Tuning a nanobody against an ArsR family regulator

The target is an ArsR family transcriptional regulator from Pleomorphomonas, or possibly one domain of it. Its site combines helical surfaces, a short loop and a stretch near the end of the chain.

Target sequence: MTDFATRVREEARLIILRTLAGEASASSNSSLLQSALESWGISKSREWVHAELRQLADVGAVTAEAQGSVLLVTLTQRGLDHVDRKIALDGVKRPSLSIV

Starting nanobody sequence: QVQLVESGGGSVQAGGSLRLSCAASGSIIDFSQVGWFRQAPGKEREGVAALLVLFGNTYYANSVKGRFTVSLDNAKNTVYLQMNSLKPEDTALYYCAASEEAFKGLEGLGKSQYWGQGTQVTVSA

Structure prediction before any mutation:
């Protein structure tokens, strides 16, 4: 991985998974996830966010279902396992090792 | 295997300025977050400033806001901490830190994987 756009996508994908992992229901929607990304300085269109969510679904990290203008998104066990470093999903930033 | 080497510390009178530098042996752009810690004698290490490498967001401890600025020069592979309006309370050993994962704020900066050996800053009254 070397280009800027690819690095941004990989970072955003991990942020999405961590955001979902922090939700009590492990679920959110694309509008809320777009806002979460904006709080990190990642200002992207809804369409960009939808493309990233579908890529995460393609690797099995989330489920994504269309509901009106947004996607309903739920973290899968596979996505959680990536966050916990039990597996490594292609195209998603690998979480750092935690001392805690 | 990244090594971080700080420089630019020294002694200065209150109200003065210093700029700390942190040179990385690897590519600094490969990290998600860089930042600065400090530790005064007899005190716990505290986060001072952090910068998100890809996004440019910066975070500061309340005690240094408006006086310190963290920045990154990708061409020089160096992280800087500009310290203005220095106070005796700023006397500490300042450490550069780098993390492979981004965290919002200073809260997660302590989980950084790479640390420098530190550079001493002494501010006399």
């Amino acid at each position: 991985m070397t280009d800027f756009a690819t690095r941004v996508r990989e970072e955003a994908r991990l942020i999405i998974l961590r955001t979902l992992a922090g939700e009590a229901s492990a679920s959110s929607n694309s509008s809320l996830l777009q806002s979460a990304l904006e709080s990190w300085g990642i200002s992207k269109s809804r369409e960009w966010v939808h493309a990233e969510l579908r890529q995460l679904a393609d690797v099995g990290a989330v489920t994504a279902e269309a509901q009106g203008s947004v996607l309903l998104v739920t973290l899968t066990q596979r996505g959680l396992d990536h966050v916990d470093r039990k597996i490594a999903l292609d195209g998603v930033k690998r979480p750092s090792l935690s001392i805690v | 295997q990244v090594q971080l080497v700080e420089s630019g510390g020294g002694s200065v009178q209150a109200g003065g300025s210093l700029r700390l530098s942190c040179a990385a042996s690897g590519s600094i752009i490969d990290f998600s977050q860089v930042g600065w810690f400090r530790q005064a004698p007899g005190k716990e290490r505290e986060g001072v400033a952090a910068l998100l490498v890809l996004f440019g967001n910066t975070y500061y401890a309340n005690s240094v806001k408006g006086r310190f600025t963290v920045s990154l020069d990708n061409a020089k592979n160096t992280v800087y901490l500009q310290m203005n309006s220095l106070k005796p309370e700023d006397t500490a050993l300042y450490y550069c830190a780098a993390s492979e994962e981004a965290f919002k704020g200073l809260e997660g900066l302590g989980k950084s994987q790479y640390w420098g050996q530190g550079t001493q800053v002494t501010v006399s009254a």

On the target, the helices supply F4, R7, V8, E11, R18, S39 and W40, and the loops include G41, I42, K93 and S96. All three of the nanobody's binding loops, CDR1 to CDR3, reach this site. Every structure and outcome here comes from computational prediction, not measurement. Each variant mutates the template, meaning the best nanobody so far.

The first variant combines L52->S, L54->D and F103->S. In CDR2, L52 rests on target W40 and L54 on target F4, R7 and E11, while F103 in CDR3 grazes target W40 and S96. The combination is predicted to be damaging. No reliable binding pose emerges, perhaps because nonpolar contact is lost and an aspartate lands near the target's acidic E11.

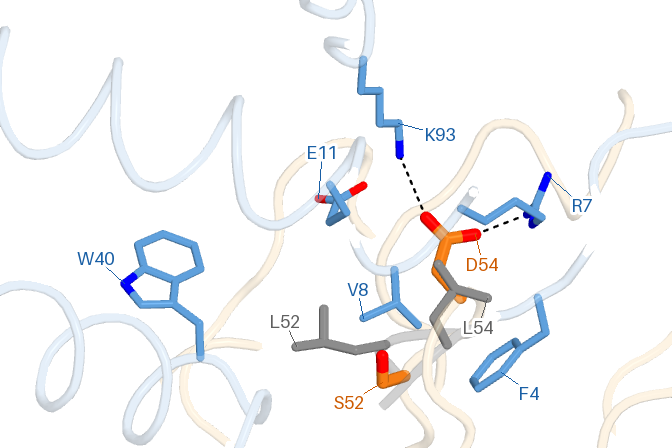
L54->D and L52->S near target F4, R7, E11 and W40, with old side chains gray, new ones orange and target residues blue. Only one of the repeated predictions is pictured each time, with dashes for its possible hydrogen bonds; only those that persist from model to model count as bonds in the text.

F55->Y adds a hydroxyl to a CDR2 ring that lies against target V8, E11, G41 and I42. This is expected to reduce affinity, and the nanobody can no longer be placed with confidence. The mostly nonpolar patch may offer the hydroxyl neither room nor a partner.

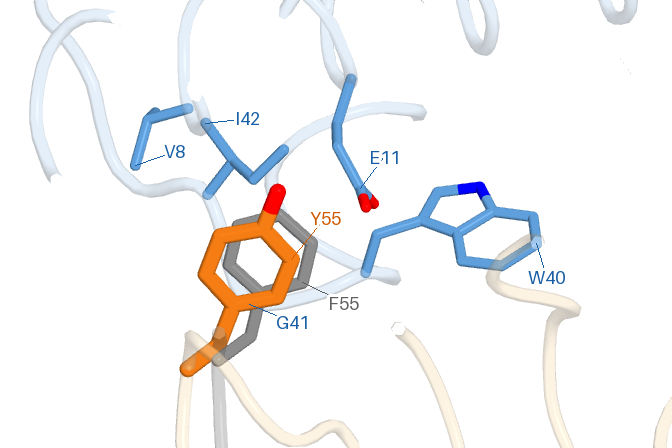
F55->Y beside target V8, E11, G41 and I42.

In CDR1, I29->N changes a residue whose backbone hydrogen bonds to target R7. The mutation is predicted to be tolerated, with no real gain, so the template stays. Asparagine keeps the bond, as suits a contact made through the main chain.

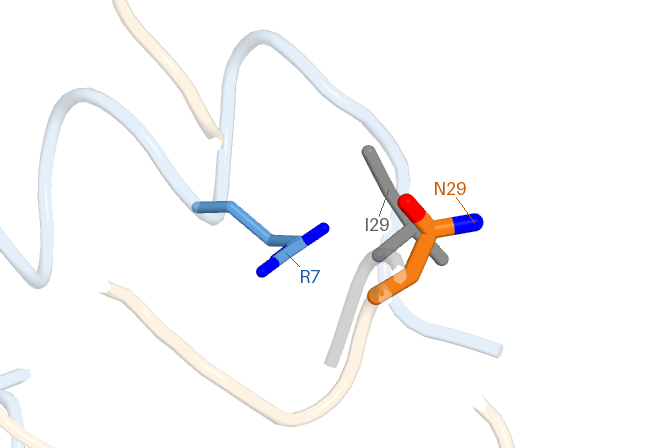
I29->N next to target R7.

N57->V replaces a CDR2 asparagine that only brushes target S39, W40 and G41. It is expected to enhance affinity greatly, and this variant becomes the template. The valine settles against target G41. Nearby, binder L54 gains contact with target V8, binder F55 reaches target A12, and binder Y59 hydrogen bonds to the backbone of target W40. The benefit may come from a better seating of the whole loop.

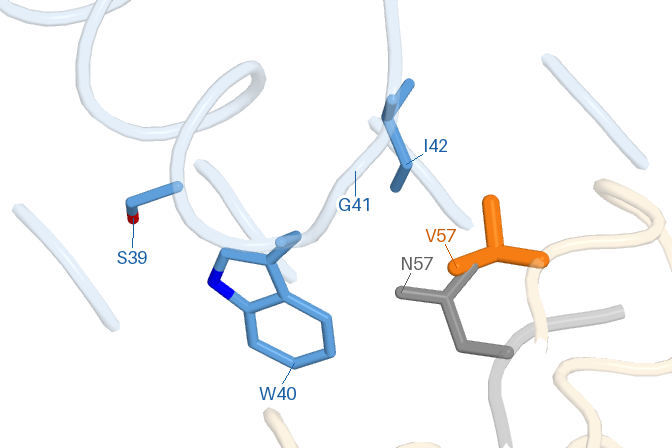
N57->V with target S39, W40, G41 and I42.

Next come E101->D, A102->L and K104->F in CDR3. E101 touches target L14, forms a salt bridge with R18 and bonds to the S96 backbone. A102 and K104 lean on target W40, and K104 also hydrogen bonds to target S39. The set is computed to be strongly unfavorable. D101 keeps the salt bridge and backbone bond, L102 adds contact with target I15, and F104 lies on target S39 and W40 without the hydrogen bond. That lost bond or the added bulk could be responsible.

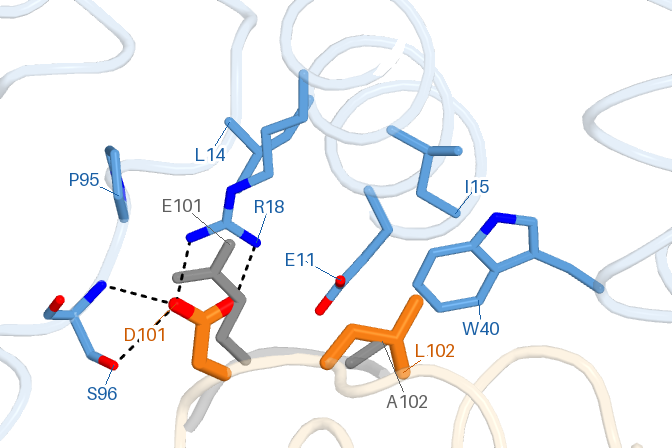
E101->D and A102->L among target I15, R18, W40 and S96.

Another variant brings together I29->L, L54->Y and the reversion V57->N. In the template, I29 bonds to target R7, L54 covers target F4, R7, V8 and E11, and V57 meets target G41. The result is predicted to be advantageous, and all three mutations are carried forward. L29 loses the bond and just skims target F4, Y54 covers the same residues as the leucine did, and N57 now both touches target G41 and bonds to the W40 backbone. A broad ring may suit this helix face, though no mutation can be credited alone. The loop evidently can sit well without valine at 57.

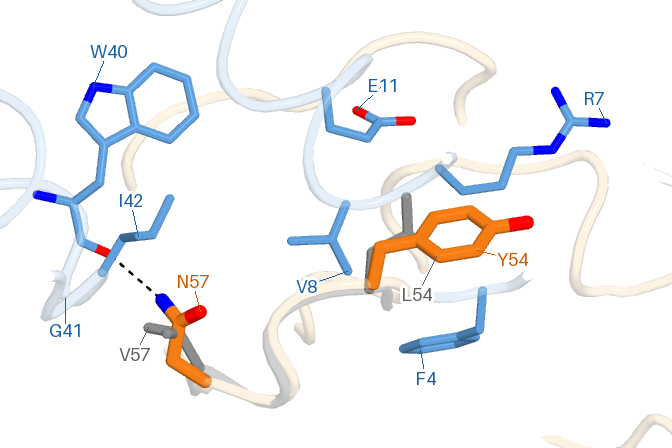
L54->Y and V57->N against target F4, R7, V8, E11, W40 and G41.

V53->I enlarges a CDR2 residue at the fringe of target F4. The effect is computed to be neutral, and valine is retained. Isoleucine stays just as peripheral, which probably explains the indifference. Binder N57 gains a bond to the target G41 backbone, while binder L52 loses contact with target I42.

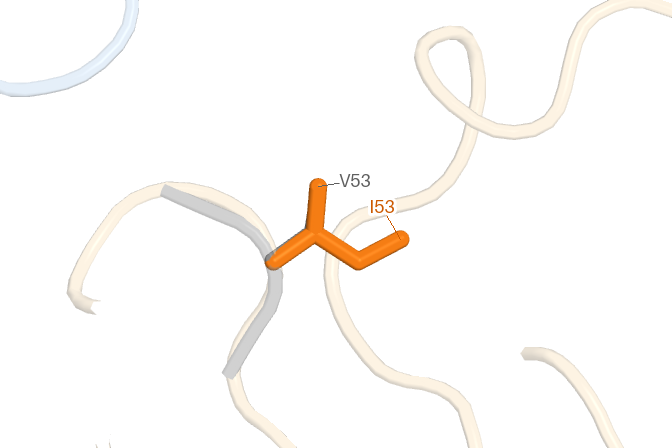
V53->I, with no target residue close enough to be drawn.

Y59->M, F103->M and K104->D all sit around target W40. Y59 lies against it and bonds to its backbone, F103 grazes it, and K104 rests on it while bonding to target S39. Together they are expected to reduce affinity sharply. M103 finds target I99, but M59 has no stable contact and D104 hardly reaches target W40. Losing the hold on this helix end from two loops at once is the likely cause.

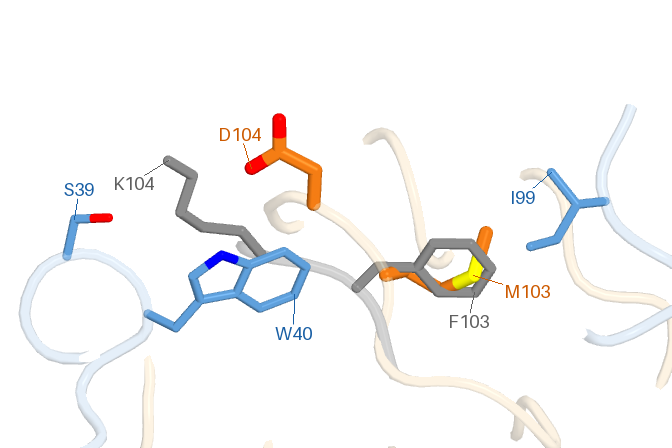
K104->D and F103->M with target S39, W40 and I99.

N57->G is paired with K111->L. N57 contacts target G41 and bonds to the W40 backbone, whereas K111 in CDR3 has no lasting contact. This pair is predicted to be highly damaging. Glycine lets go of the target, and L111 only skims target I99 and V100. Binder Y59 also loses its backbone bond, and a new salt bridge from binder D30 to target R7 does not compensate. Glycine may leave CDR2 too flexible to stay seated.

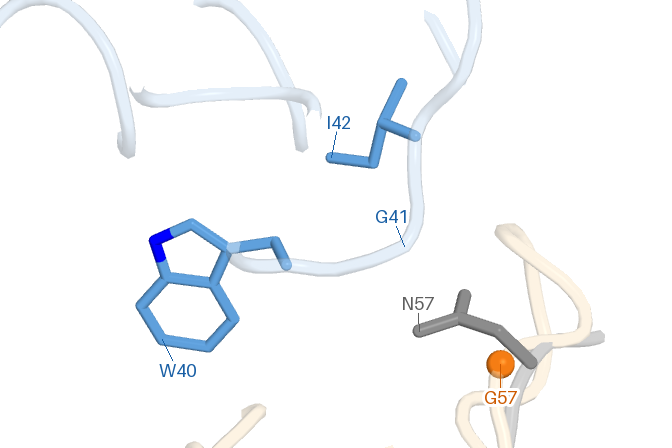
N57->G beside target W40, G41 and I42.

L52->D and F103->G replace a leucine that now touches target I42 and a ring at the edge of target W40. The variant is computed to be very unfavorable, and its pose is uncertain. A charge beside the nonpolar target I42 could be costly, as could a looser CDR3.

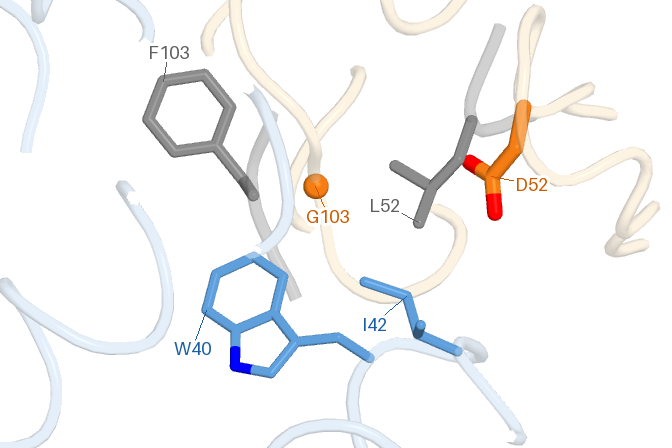
L52->D and F103->G near target W40 and I42.

On its own, Y59->Q removes the ring that lies on target W40 and hydrogen bonds to its backbone. The mutation is expected to reduce affinity. Glutamine makes no persistent contact, suggesting that a polar group here needs the reach and flat surface of tyrosine.

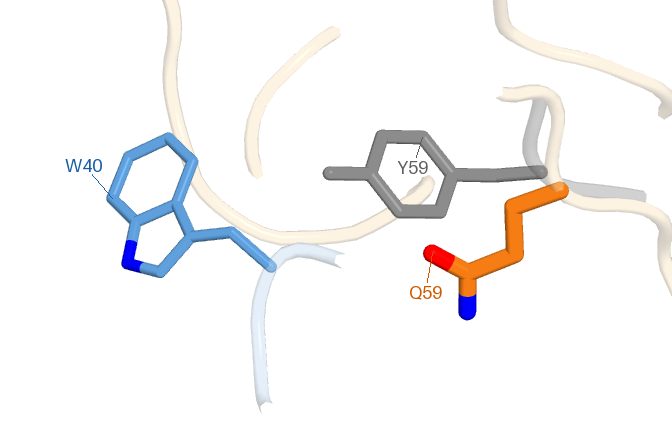
Y59->Q next to target W40.

The reversion Y54->L comes with K104->P. Y54 spans target F4, R7, V8 and E11, and K104 holds target S39 and W40. These changes are predicted to be severely damaging, leaving no dependable pose. Since earlier templates accommodate leucine at 54, suspicion falls on proline, which constrains the backbone and cannot donate lysine's hydrogen bond.

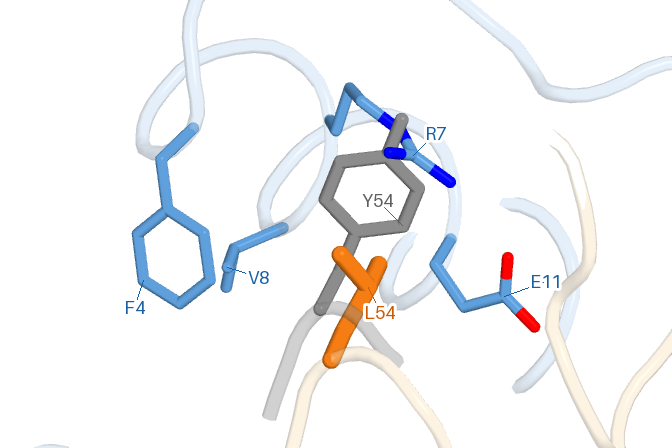
Y54->L against target F4, R7, V8 and E11.

E101->D is then combined with S112->A, also in CDR3. E101 touches target L14, pairs with R18 and bonds to the S96 backbone, while S112 has no regular partner. The pair is computed to be favorable and enters the template. D101 gives up the salt bridge, bonds to both the backbone and side chain of target S96, and touches target I99. The backbone of binder A102 now bonds to target R18, and binder Q113 to target S96 and S98. The shorter acid may fit CDR3 more closely to the target's tail, although A112 could contribute indirectly.

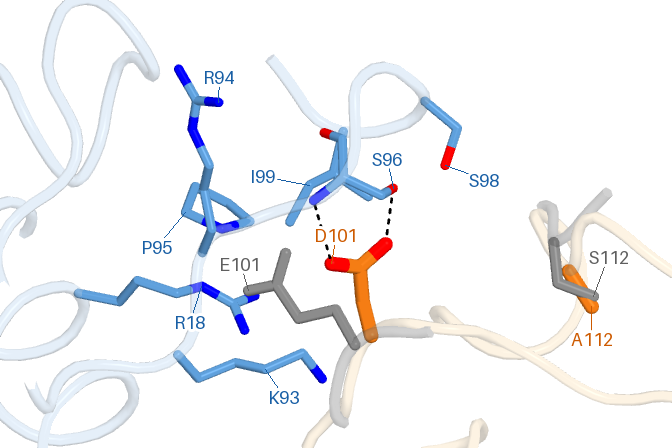
E101->D and S112->A with target R18, S96, S98 and I99.

The next variant carries L29->W, S32->V and F55->Y. L29 brushes target F4 and R7, S32 hydrogen bonds to target E11 and K93, and F55 nestles among target V8, E11, A12 and I42. It is expected to reduce affinity substantially. With no trustworthy pose the cause is uncertain, but valine cannot make serine's side-chain bonds, and F55->Y is already unfavorable alone.

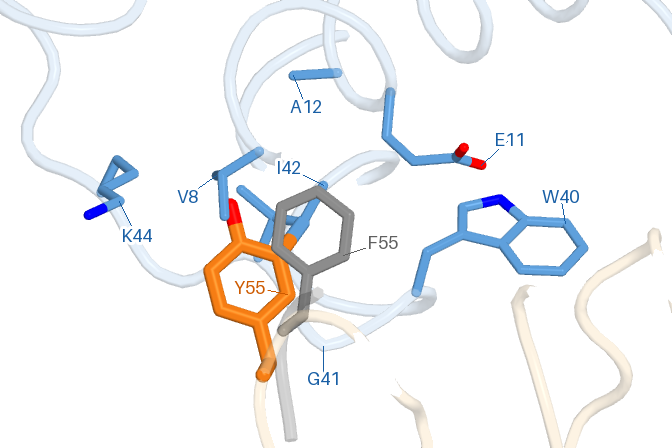
F55->Y among target V8, E11, A12 and I42.

Y54->F, N57->D and A102->Y each alter a hydrogen-bonding residue. Y54 now bonds to target R7, N57 to the target W40 backbone, and A102 through its own backbone to target R18. The trio is computed to be strongly unfavorable and yields no convincing pose. Phenylalanine lacks the hydroxyl, aspartate lacks the amide donor, and tyrosine may crowd position 102. Any of these could matter.

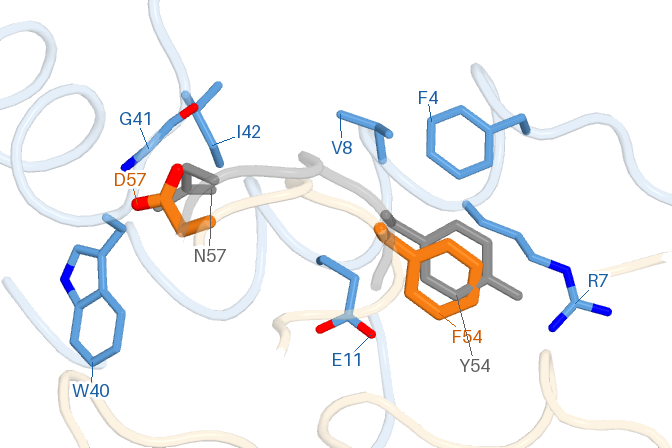
Y54->F and N57->D near target F4, R7, E11, W40 and G41.

With F55->L and N57->R, the affected contacts are those of F55 with target V8, E11, A12 and I42, and of N57 with target W40 and G41. The variant is predicted to be very damaging. L55 loses target V8 and A12, and R57 lies on target W40 without the backbone bond. Binder Y54 and Y59 lose contacts too, so the disturbance seems to spread along CDR2.

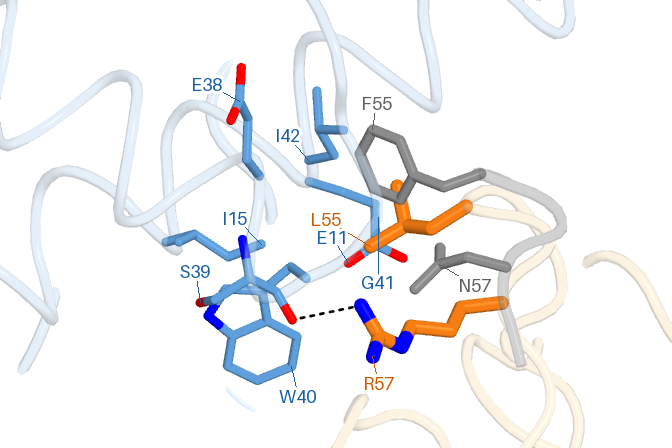
F55->L and N57->R with target E11, W40, G41 and I42.

V53->A and F55->V shrink two CDR2 side chains, the first at the margin of target F4 and the second set against target V8, E11, A12 and I42. This is expected to reduce affinity greatly. A53 has no stable contact, V55 meets only target G41, and binder Y54 shifts from target F4 and R7 toward W40 and I42. Without the ring at 55, the loop appears to slide out of register.

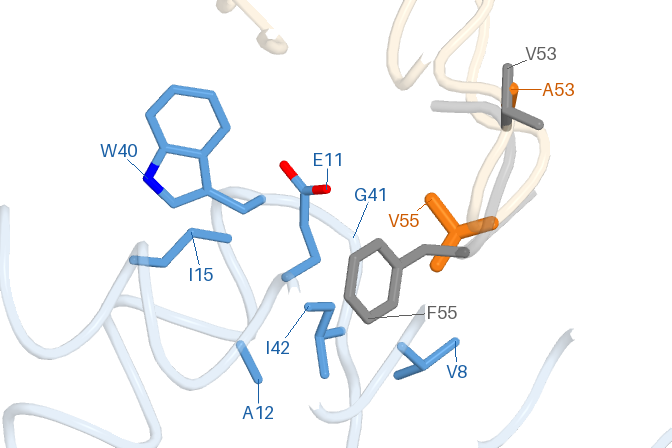
F55->V and V53->A beside target V8, A12, G41 and I42.

S32->F accompanies F55->V in a further variant, replacing the serine bonded to target E11 and K93 and the ring on target V8, E11, A12 and I42. The outcome is computed to be highly unfavorable. No clear pose forms, plausibly because a polar anchor and a nonpolar anchor disappear together.

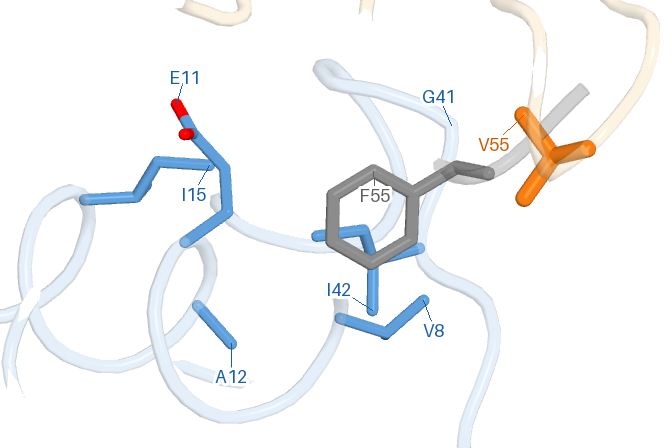
F55->V among target V8, E11, A12 and I42.

The best design is therefore the template carrying I29->L, L54->Y, E101->D and S112->A, with position 57 back at asparagine. Its interface is modelled with confidence, and together these mutations are expected to enhance affinity greatly over the start.

Final nanobody sequence: QVQLVESGGGSVQAGGSLRLSCAASGSILDFSQVGWFRQAPGKEREGVAALLVYFGNTYYANSVKGRFTVSLDNAKNTVYLQMNSLKPEDTALYYCAASEDAFKGLEGLGKAQYWGQGTQVTVSA

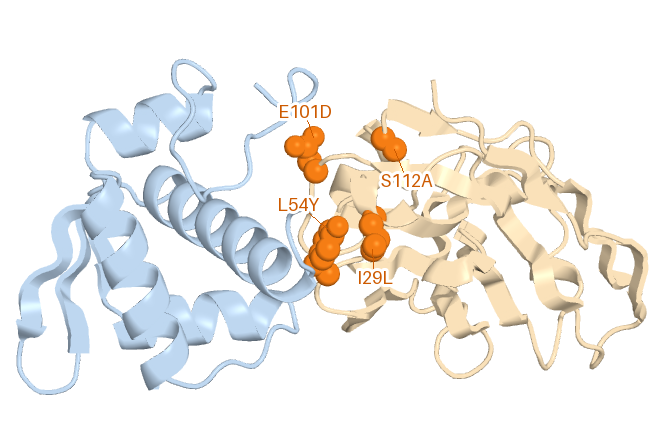
The final complex, with the target pale blue, the binder pale orange and side chains that differ from the start as orange spheres.

Against this target, the predictions favor an aromatic CDR2. Binder Y54 covers the helix face at target F4, R7, V8 and E11, binder F55 fits between target V8, A12 and I42, and binder Y59 holds target W40. Single mutations support phenylalanine at 55 and tyrosine at 59, while the case for Y54 rests on combinations. Position 57 suits a compact side chain that reaches target G41, either asparagine or valine depending on its neighbors.

Around that core, the favored binder contacts are polar: a small serine at 32 for target E11 and K93, aspartate at 101 for target S96, the backbone of A102 for target R18, lysine at 104 for target S39 and W40, and glutamine at 113 for target S96 and S98. Binder positions 29 and 53 allow modest changes.

The predictions argue against adding a hydroxyl to binder F55 or removing the ring of Y59. With less certainty about individual causes, they also disfavor shrinking F55, putting acids at 52 or 54, placing glycine or a charge at 57, adding bulk at 102, and replacing S32 or K104.